Designing a minibinder against VapC

The target is the bacterial tRNA(fMet)-specific endonuclease VapC, and the starting design is a helical minibinder of 94 residues. Every structure and binding outcome here comes from computation, with none measured experimentally.

Target sequence: MGIVSRIAGRKAYLDVNVFIYALEGFPEFDGVLEELFAAIDKAAVKAVTSELSLAEALIKPFQTGNVQHQAVYDFAIRNRKAFEVVPVSRSILVEAARLCATTGLKLPDAIHVTTALQSGCSVFLTNDEGIKHPGLERILLSEFAKP

Starting design: MSEKEKELERLKEKMEGLLEFVEDALEFFPDNEDLKELRRLLKEFLENADKEDEEGMKKIVELKEEIEKQLEKTDDVIPRYLRFRVRRRREENQ

Folding the sequences together gives this model.
């Protein structure tokens, strides 16, 4: 079963590592990433992430001075037809803090989970086994890995 | 370096990075006229920024606005670019 079939028409929240693996390389995920980006390009999958993901993606390119990667992440993590990038609003911050208090999630993870929930996502695409919430089906990229 | 000079340097670096992206994207989409126009504007921006005179600074303000507007026309490129970049990597590793 491929990633598009697994998402099954639901709105999917994307962990920043989806973009990092696609740009910087992680060969075992190349197959699933090609399928995913093809589906987003065709608007067969609607995807969401947070503006927090932009900050997460930019740290390494700033540290290494890689101006091309800086531009690609800045351009890739922008609103477009089938892809929404949600601001970190006051409401998200309050609910993320509540989630931290009740579940033990680290604050960045709680912001991502809260953003996904408030955006109507029921799928959370990541490779972080620590991301769990009863309102989200966590799909691990490693489920599609090929050596 | 003054704060104004630091801001200009950061802007130049952003435009250089964007030009590098556009050049790579044009290898995958050589007939994309919106990317070609974006490349043209970026090259003109960097040429004027390198002059470091009053007339060049006025021109780069105008070009920055044009570049931002042109970027909106290329909005659909990123999923396609990332897909093809992954595909090229897979083909090279076979």
């Amino acid at each position: 079963m491929g990633i598009v079939s697994r998402i099954a028409g639901r709105k999917a929240y994307l962990d920043v590592n989806v973009f990092i693996y696609a740009l910087e390389g992680f060969p075992e995920f190349d197959g699933v990433l090609e399928e995913l980006f093809a589906a987003i390009d065709k608007a067969a999958v609607k995807a969401v992430t947070s503006e927090l993901s932009l900050a997460e993606a930019l740290i390494k390119p700033f540290q290494t001075g890689n101006v091309q990667h800086q531009a690609v992440y800045d351009f890739a993590i922008r609103n477009r037809k089938a892809f929404e990038v949600v601001p970190v609003s006051r409401s998200i911050l309050v609910e993320a803090a509540r989630l931290c208090a009740t579940t033990g999630l680290k604050l960045p993870d709680a912001i991502h989970v809260t953003t996904a929930l408030q955006s109507g996502c029921s799928v959370f695409l990541t490779n972080d086994e620590g991301i769990k919430h009863p309102g989200l089906e966590r799909i691990l990229l490693s489920e599609f890995a090929k050596p | 370096m003054s704060e104004k000079e630091k801001e200009l340097e950061r802007l130049k670096e952003k435009m250089e990075g964007l030009l590098e992206f556009v050049e790579d994207a044009l290898e995958f989409f050589p007939d994309n006229e919106d990317l070609k126009e974006l490349r043209r504007l970026l090259k003109e921006f960097l040429e004027n920024a390198d002059k470091e005179d009053e007339e060049g600074m006025k021109k780069i303000v105008e070009l920055k606005e044009e570049i931002e507007k042109q970027l909106e026309k290329t909005d659909d490129v990123i999923p396609r670019y990332l897909r093809f970049r992954v595909r090229r990597r897979r083909e090279e590793n076979q």

The binder rests mainly on its third helix. Binder I78 and L82 meet a hydrophobic patch formed by target L23, F37 and F75, while binder R83, R87, R89 and R90 form salt bridges with target D30, E34 and D41. From the first helix, binder E20 and F21 reach target Q68, V72 and F75. Mutations always refer to the binder, and each variant is compared with the current lead, initially this design.

1. Binder K14 lies near the like-charged target R78, I78 touches target F75, A76 and R80, and V86 touches target A22, D30 and E34. What does K14L/I78M/V86M do? Prediction: Binding weakens. M86 extends to target L33 and F37, but L14 only grazes target A71, and M78 trades target R80 for V72. Losing the salt bridge from binder D75 to target R80 may help outweigh the added packing.

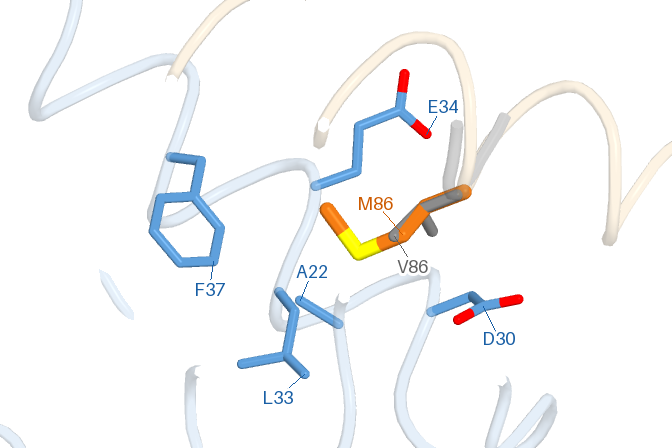
V86M beside target A22, D30, L33, E34 and F37, with the old side chain gray, the new one orange and target residues blue. Only one of the repeated predictions is pictured each time, with dashes for its possible hydrogen bonds; the text goes by what most predictions agree on, which may be fewer bonds.

2. Binder G17 skims target V67, Q68 and A71, and V86 rests against target A22, D30 and E34. How does G17L/V86R fare? Prediction: Binding weakens greatly, and no reliable pose emerges. Leucine may crowd a close approach between helices, or arginine may fit poorly in a partly nonpolar site.

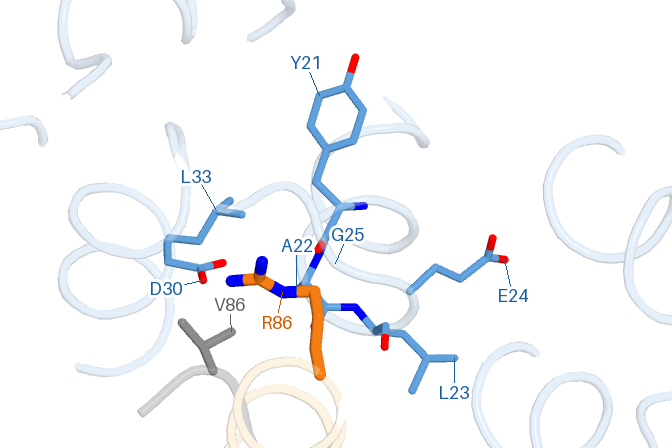
V86R, overlaid on the earlier pose, near target A22, L23, D30 and L33.

3. Binder L71 touches target F75, L82 touches target L23 and F37, and R83 lies along target E34 and A38 while pairing with D41. What follows from L71Y/L82Y/R83K? Prediction: Binding is much weaker, with no dependable placement. The tyrosines may be too bulky, and lysine, though still positive, may not reproduce arginine's reach and hydrogen bonding.

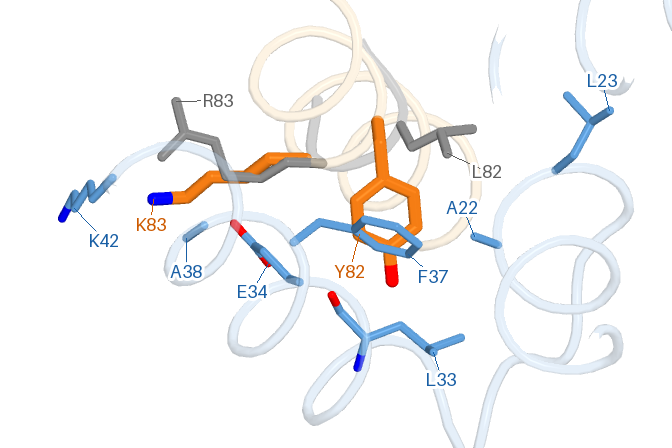
L82Y/R83K, overlaid on the earlier pose, near target L23, E34, F37 and A38.

4. Binder E13 brushes target V67, and binder R80 leans on target D41. What is the effect of E13K/R80K? Prediction: Binding is essentially unchanged. Each lysine keeps its predecessor's contact, suggesting that these are tolerant, peripheral sites. The lead stays as it is.

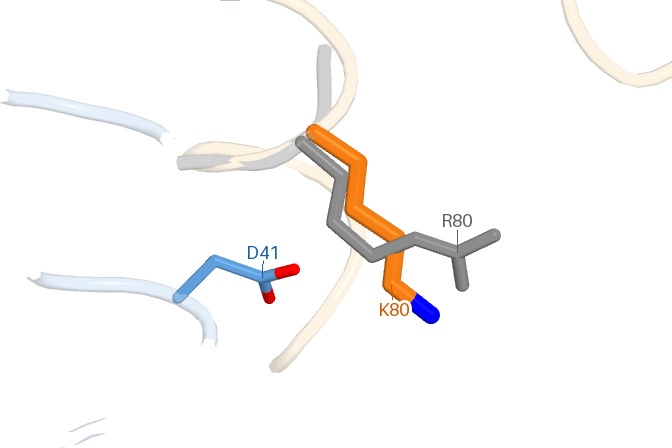
R80K beside target D41.

5. Binder I78 contacts target F75, A76 and R80, L82 sits on target L23 and F37, and R83 pairs with target D41. What happens with I78V/L82R/R83M? Prediction: A large weakening leaves the binder without a credible pose. Placing a charge on the hydrophobic patch while removing a salt bridge is a plausible cause, and the smaller valine may also contribute.

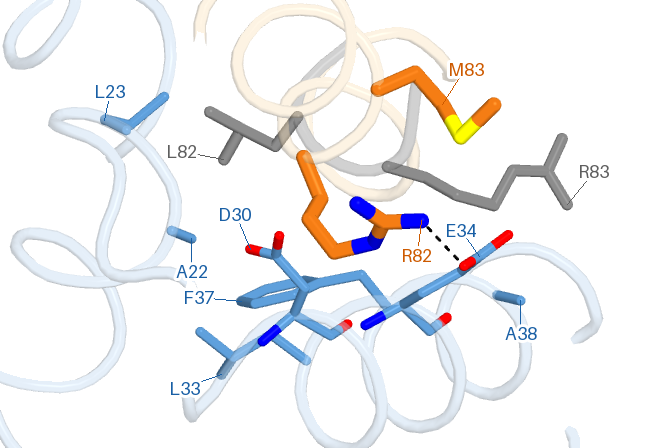
L82R/R83M near target L23, E34, F37 and A38.

6. Binder E20 touches target Q68, P79 touches target D41 and R80, and V86 touches target A22, D30 and E34. How does E20M/P79R/V86M compare? Prediction: Binding strengthens, and this variant becomes the current lead. M20 stays on target Q68, R79 adds target F75 despite lying near the positive target R80, and M86 adds target L33. Binder K14 now pairs with target D74 and binder D24 hydrogen-bonds to target Q68, although binder D75 loses its bonds to target R80. Longer side chains probably fill the interface better, but V86M also appears in the weaker variant 1, so it cannot claim the credit alone.

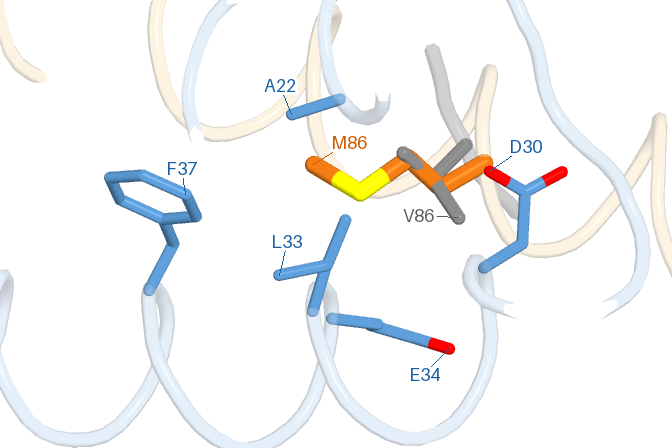
V86M among target A22, D30, L33, E34 and F37.

7. In the current lead, G17 skims target V67, Q68 and A71, M20 meets target Q68, and M86 covers target A22, D30, L33 and E34. What comes of G17F/M20Q/M86I? Prediction: Binding falls sharply, and the pose becomes uncertain. A ring at position 17 may crowd the target, while branched isoleucine may lack methionine's flexible reach.

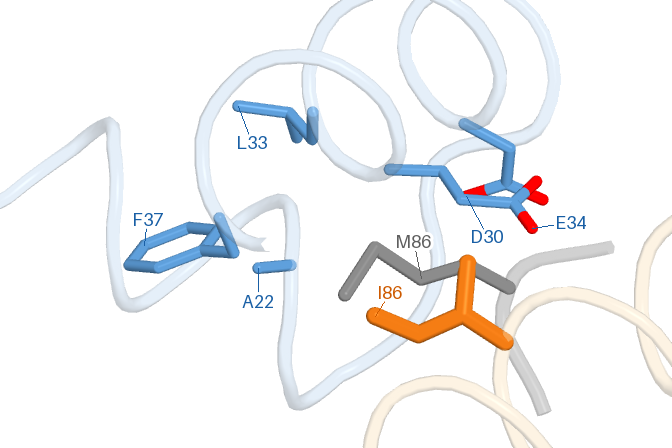
M86I near target A22, D30, L33, E34 and F37.

8. Binder M20 rests on target Q68, and L71 on target F75. What does M20Y/L71E do? Prediction: Binding is far weaker. Yet Y20 touches both target V67 and Q68, E71 forms a salt bridge with target R78, and binder F21 reaches target F75. These gains do not explain the result, though giving up leucine's nonpolar packing may be costly.

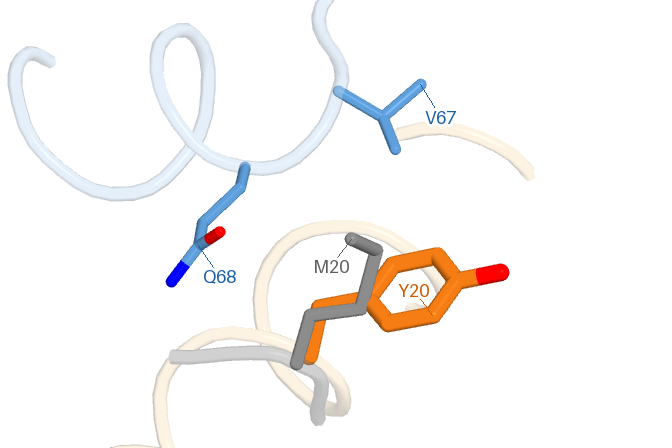
M20Y beside target V67 and Q68.

9. Binder F21 contacts target V72, L71 contacts target F75, and M86 spans target A22, D30, L33 and E34. How does F21H/L71A/M86G fare? Prediction: Binding weakens severely, with no trustworthy pose. Each mutation removes hydrophobic surface, which probably leaves the interface underfilled, and glycine may also loosen the third helix.

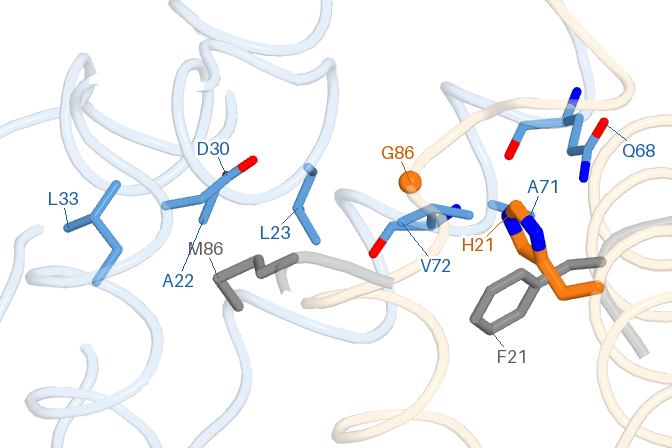
M86G/F21H, overlaid on the earlier pose, near target A22, L33, Q68 and V72.

10. Binder K14 pairs with target D74, R79 touches target D41, F75 and R80, and R83 lies on target F37 and A38 while pairing with D41. What follows from K14L/R79Q/R83F? Prediction: The binder loses much of its strength and finds no settled position. Removing positive charges that face target aspartates is the likely reason.

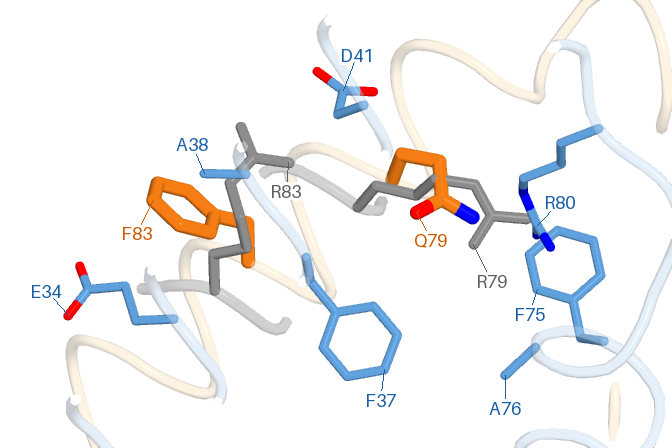
R79Q/R83F near target F37, A38, D41, F75 and R80.

11. Binder K14, R89 and R90 pair with target D74, D30 and E34 respectively. R89 also touches target G25 and hydrogen-bonds to the target A22 backbone, and R90 touches target G31. What is the effect of K14G/R89T/R90K? Prediction: Binding weakens. G14 only grazes target A71, T89 barely reaches target P27, and K90 shifts onto that proline. The lost salt bridges and backbone bond probably account for the decline.

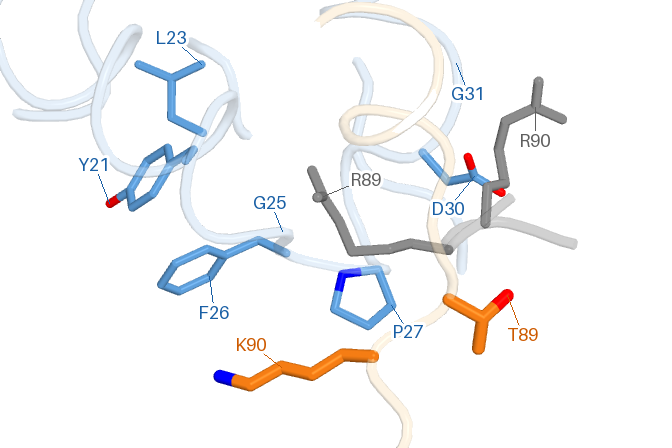
R89T/R90K near target G25, P27, D30 and G31.

12. Binder G17 lies close to target V67, Q68 and A71, R85 hydrogen-bonds to the target L23 backbone, and R87 pairs with target E34. What happens with G17F/R85D/R87E? Prediction: Binding drops steeply, and no convincing pose remains. The new carboxylates are probably repelled by the acidic target surface, and phenylalanine may again lack room.

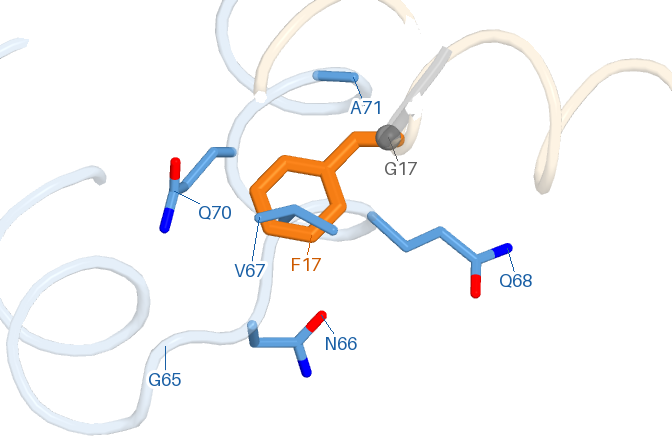
G17F, overlaid on the earlier pose, near target V67, Q68 and A71.

13. Binder G17 skims target V67, Q68 and A71, M20 touches target Q68, and R83 pairs with target D41 beside F37 and A38. How does G17M/M20H/R83H compare? Prediction: Binding is greatly weakened, with the placement unresolved. Short, mostly neutral histidine is unlikely to keep the salt bridge. Every replacement so far at 17 or 83 accompanies a lost pose, though none is tested alone.

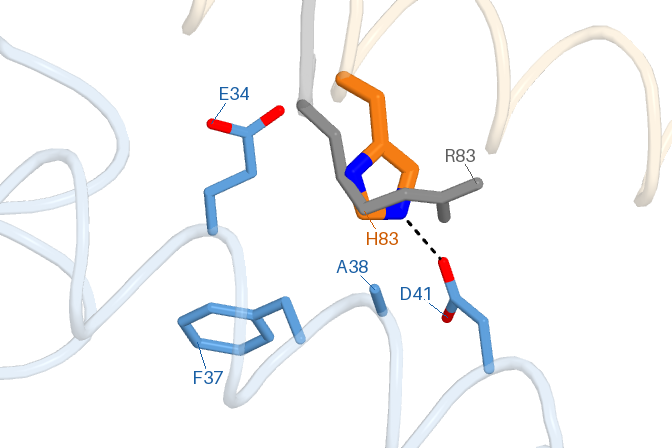
R83H near target E34, F37, A38 and D41.

14. Binder M57 makes no lasting target contact, and R85 hydrogen-bonds to the target L23 backbone. What comes of M57E/R85K? Prediction: Binding strengthens, making this the current lead. Neither new residue holds a steady contact, though binder D75 now rests on target F75. The contacts offer little explanation, but the backbone bond from position 85 appears dispensable.

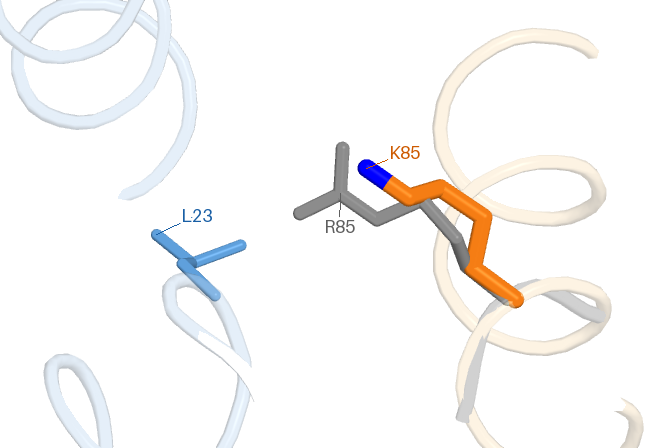
R85K near target L23.

15. Binder E68 and D76 have no lasting target contacts, and I78 touches target F75. What does E68D/D76K/I78M do? Prediction: Binding strengthens, and the variant takes the lead. D68 and K76 remain clear of the target, and M78 stays on target F75, joined by binder F21. Binder D75 and R79 form salt bridges with target R80 and D41 respectively, while binder K14 loses target D74 and binder L71 leaves target F75. A small repositioning may be responsible, but I78M also occurs in the weaker variant 1, so the gain belongs to the combination.

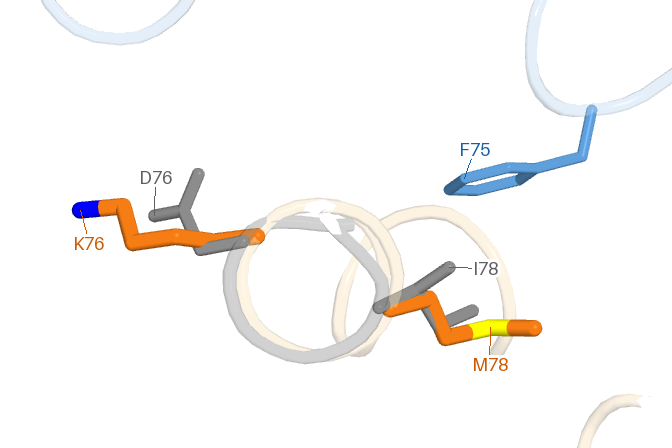
I78M/D76K shown with target F75.

The best design overall is variant 15, which carries E20M/M57E/E68D/D76K/I78M/P79R/R85K/V86M. It is predicted to bind far more strongly than the start, with a confidently modelled interface.

Final design: MSEKEKELERLKEKMEGLLMFVEDALEFFPDNEDLKELRRLLKEFLENADKEDEEGEKKIVELKEEIDKQLEKTDKVMRRYLRFKMRRRREENQ

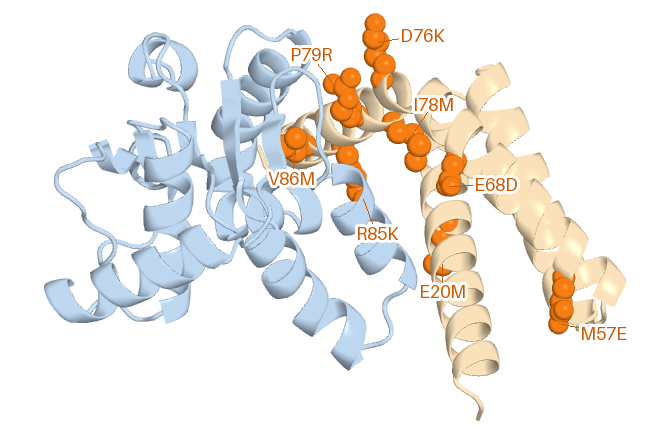
The final complex, with the target pale blue, the binder pale orange and side chains that differ from the start as orange spheres.

The predictions favor a hydrophobic center flanked by charge pairs, although grouped mutations make each position's role an inference. At the center, binder F21, M78 and L82 gather around target F75, with F21 also on target V72 and L82 on target L23. Flexible methionines suit position 86, reaching target A22 and L33, and position 20, against target Q68, which also hydrogen-bonds to binder D24. Arginines suit the acidic flank: binder 79 and 83 pair with target D41, 87 and 90 with target E34, and 89 with target D30. Binder D75 supplies the opposite charge for target R80.

The predictions disfavor large side chains at binder position 17, tyrosine or arginine at 82, and replacing R83, even with lysine. They also argue against acidic residues at 85 and 87 and against giving up K14, L71 or R89. Lysine appears acceptable at binder positions 13, 76, 80 and 85, where contact with the target is light or absent.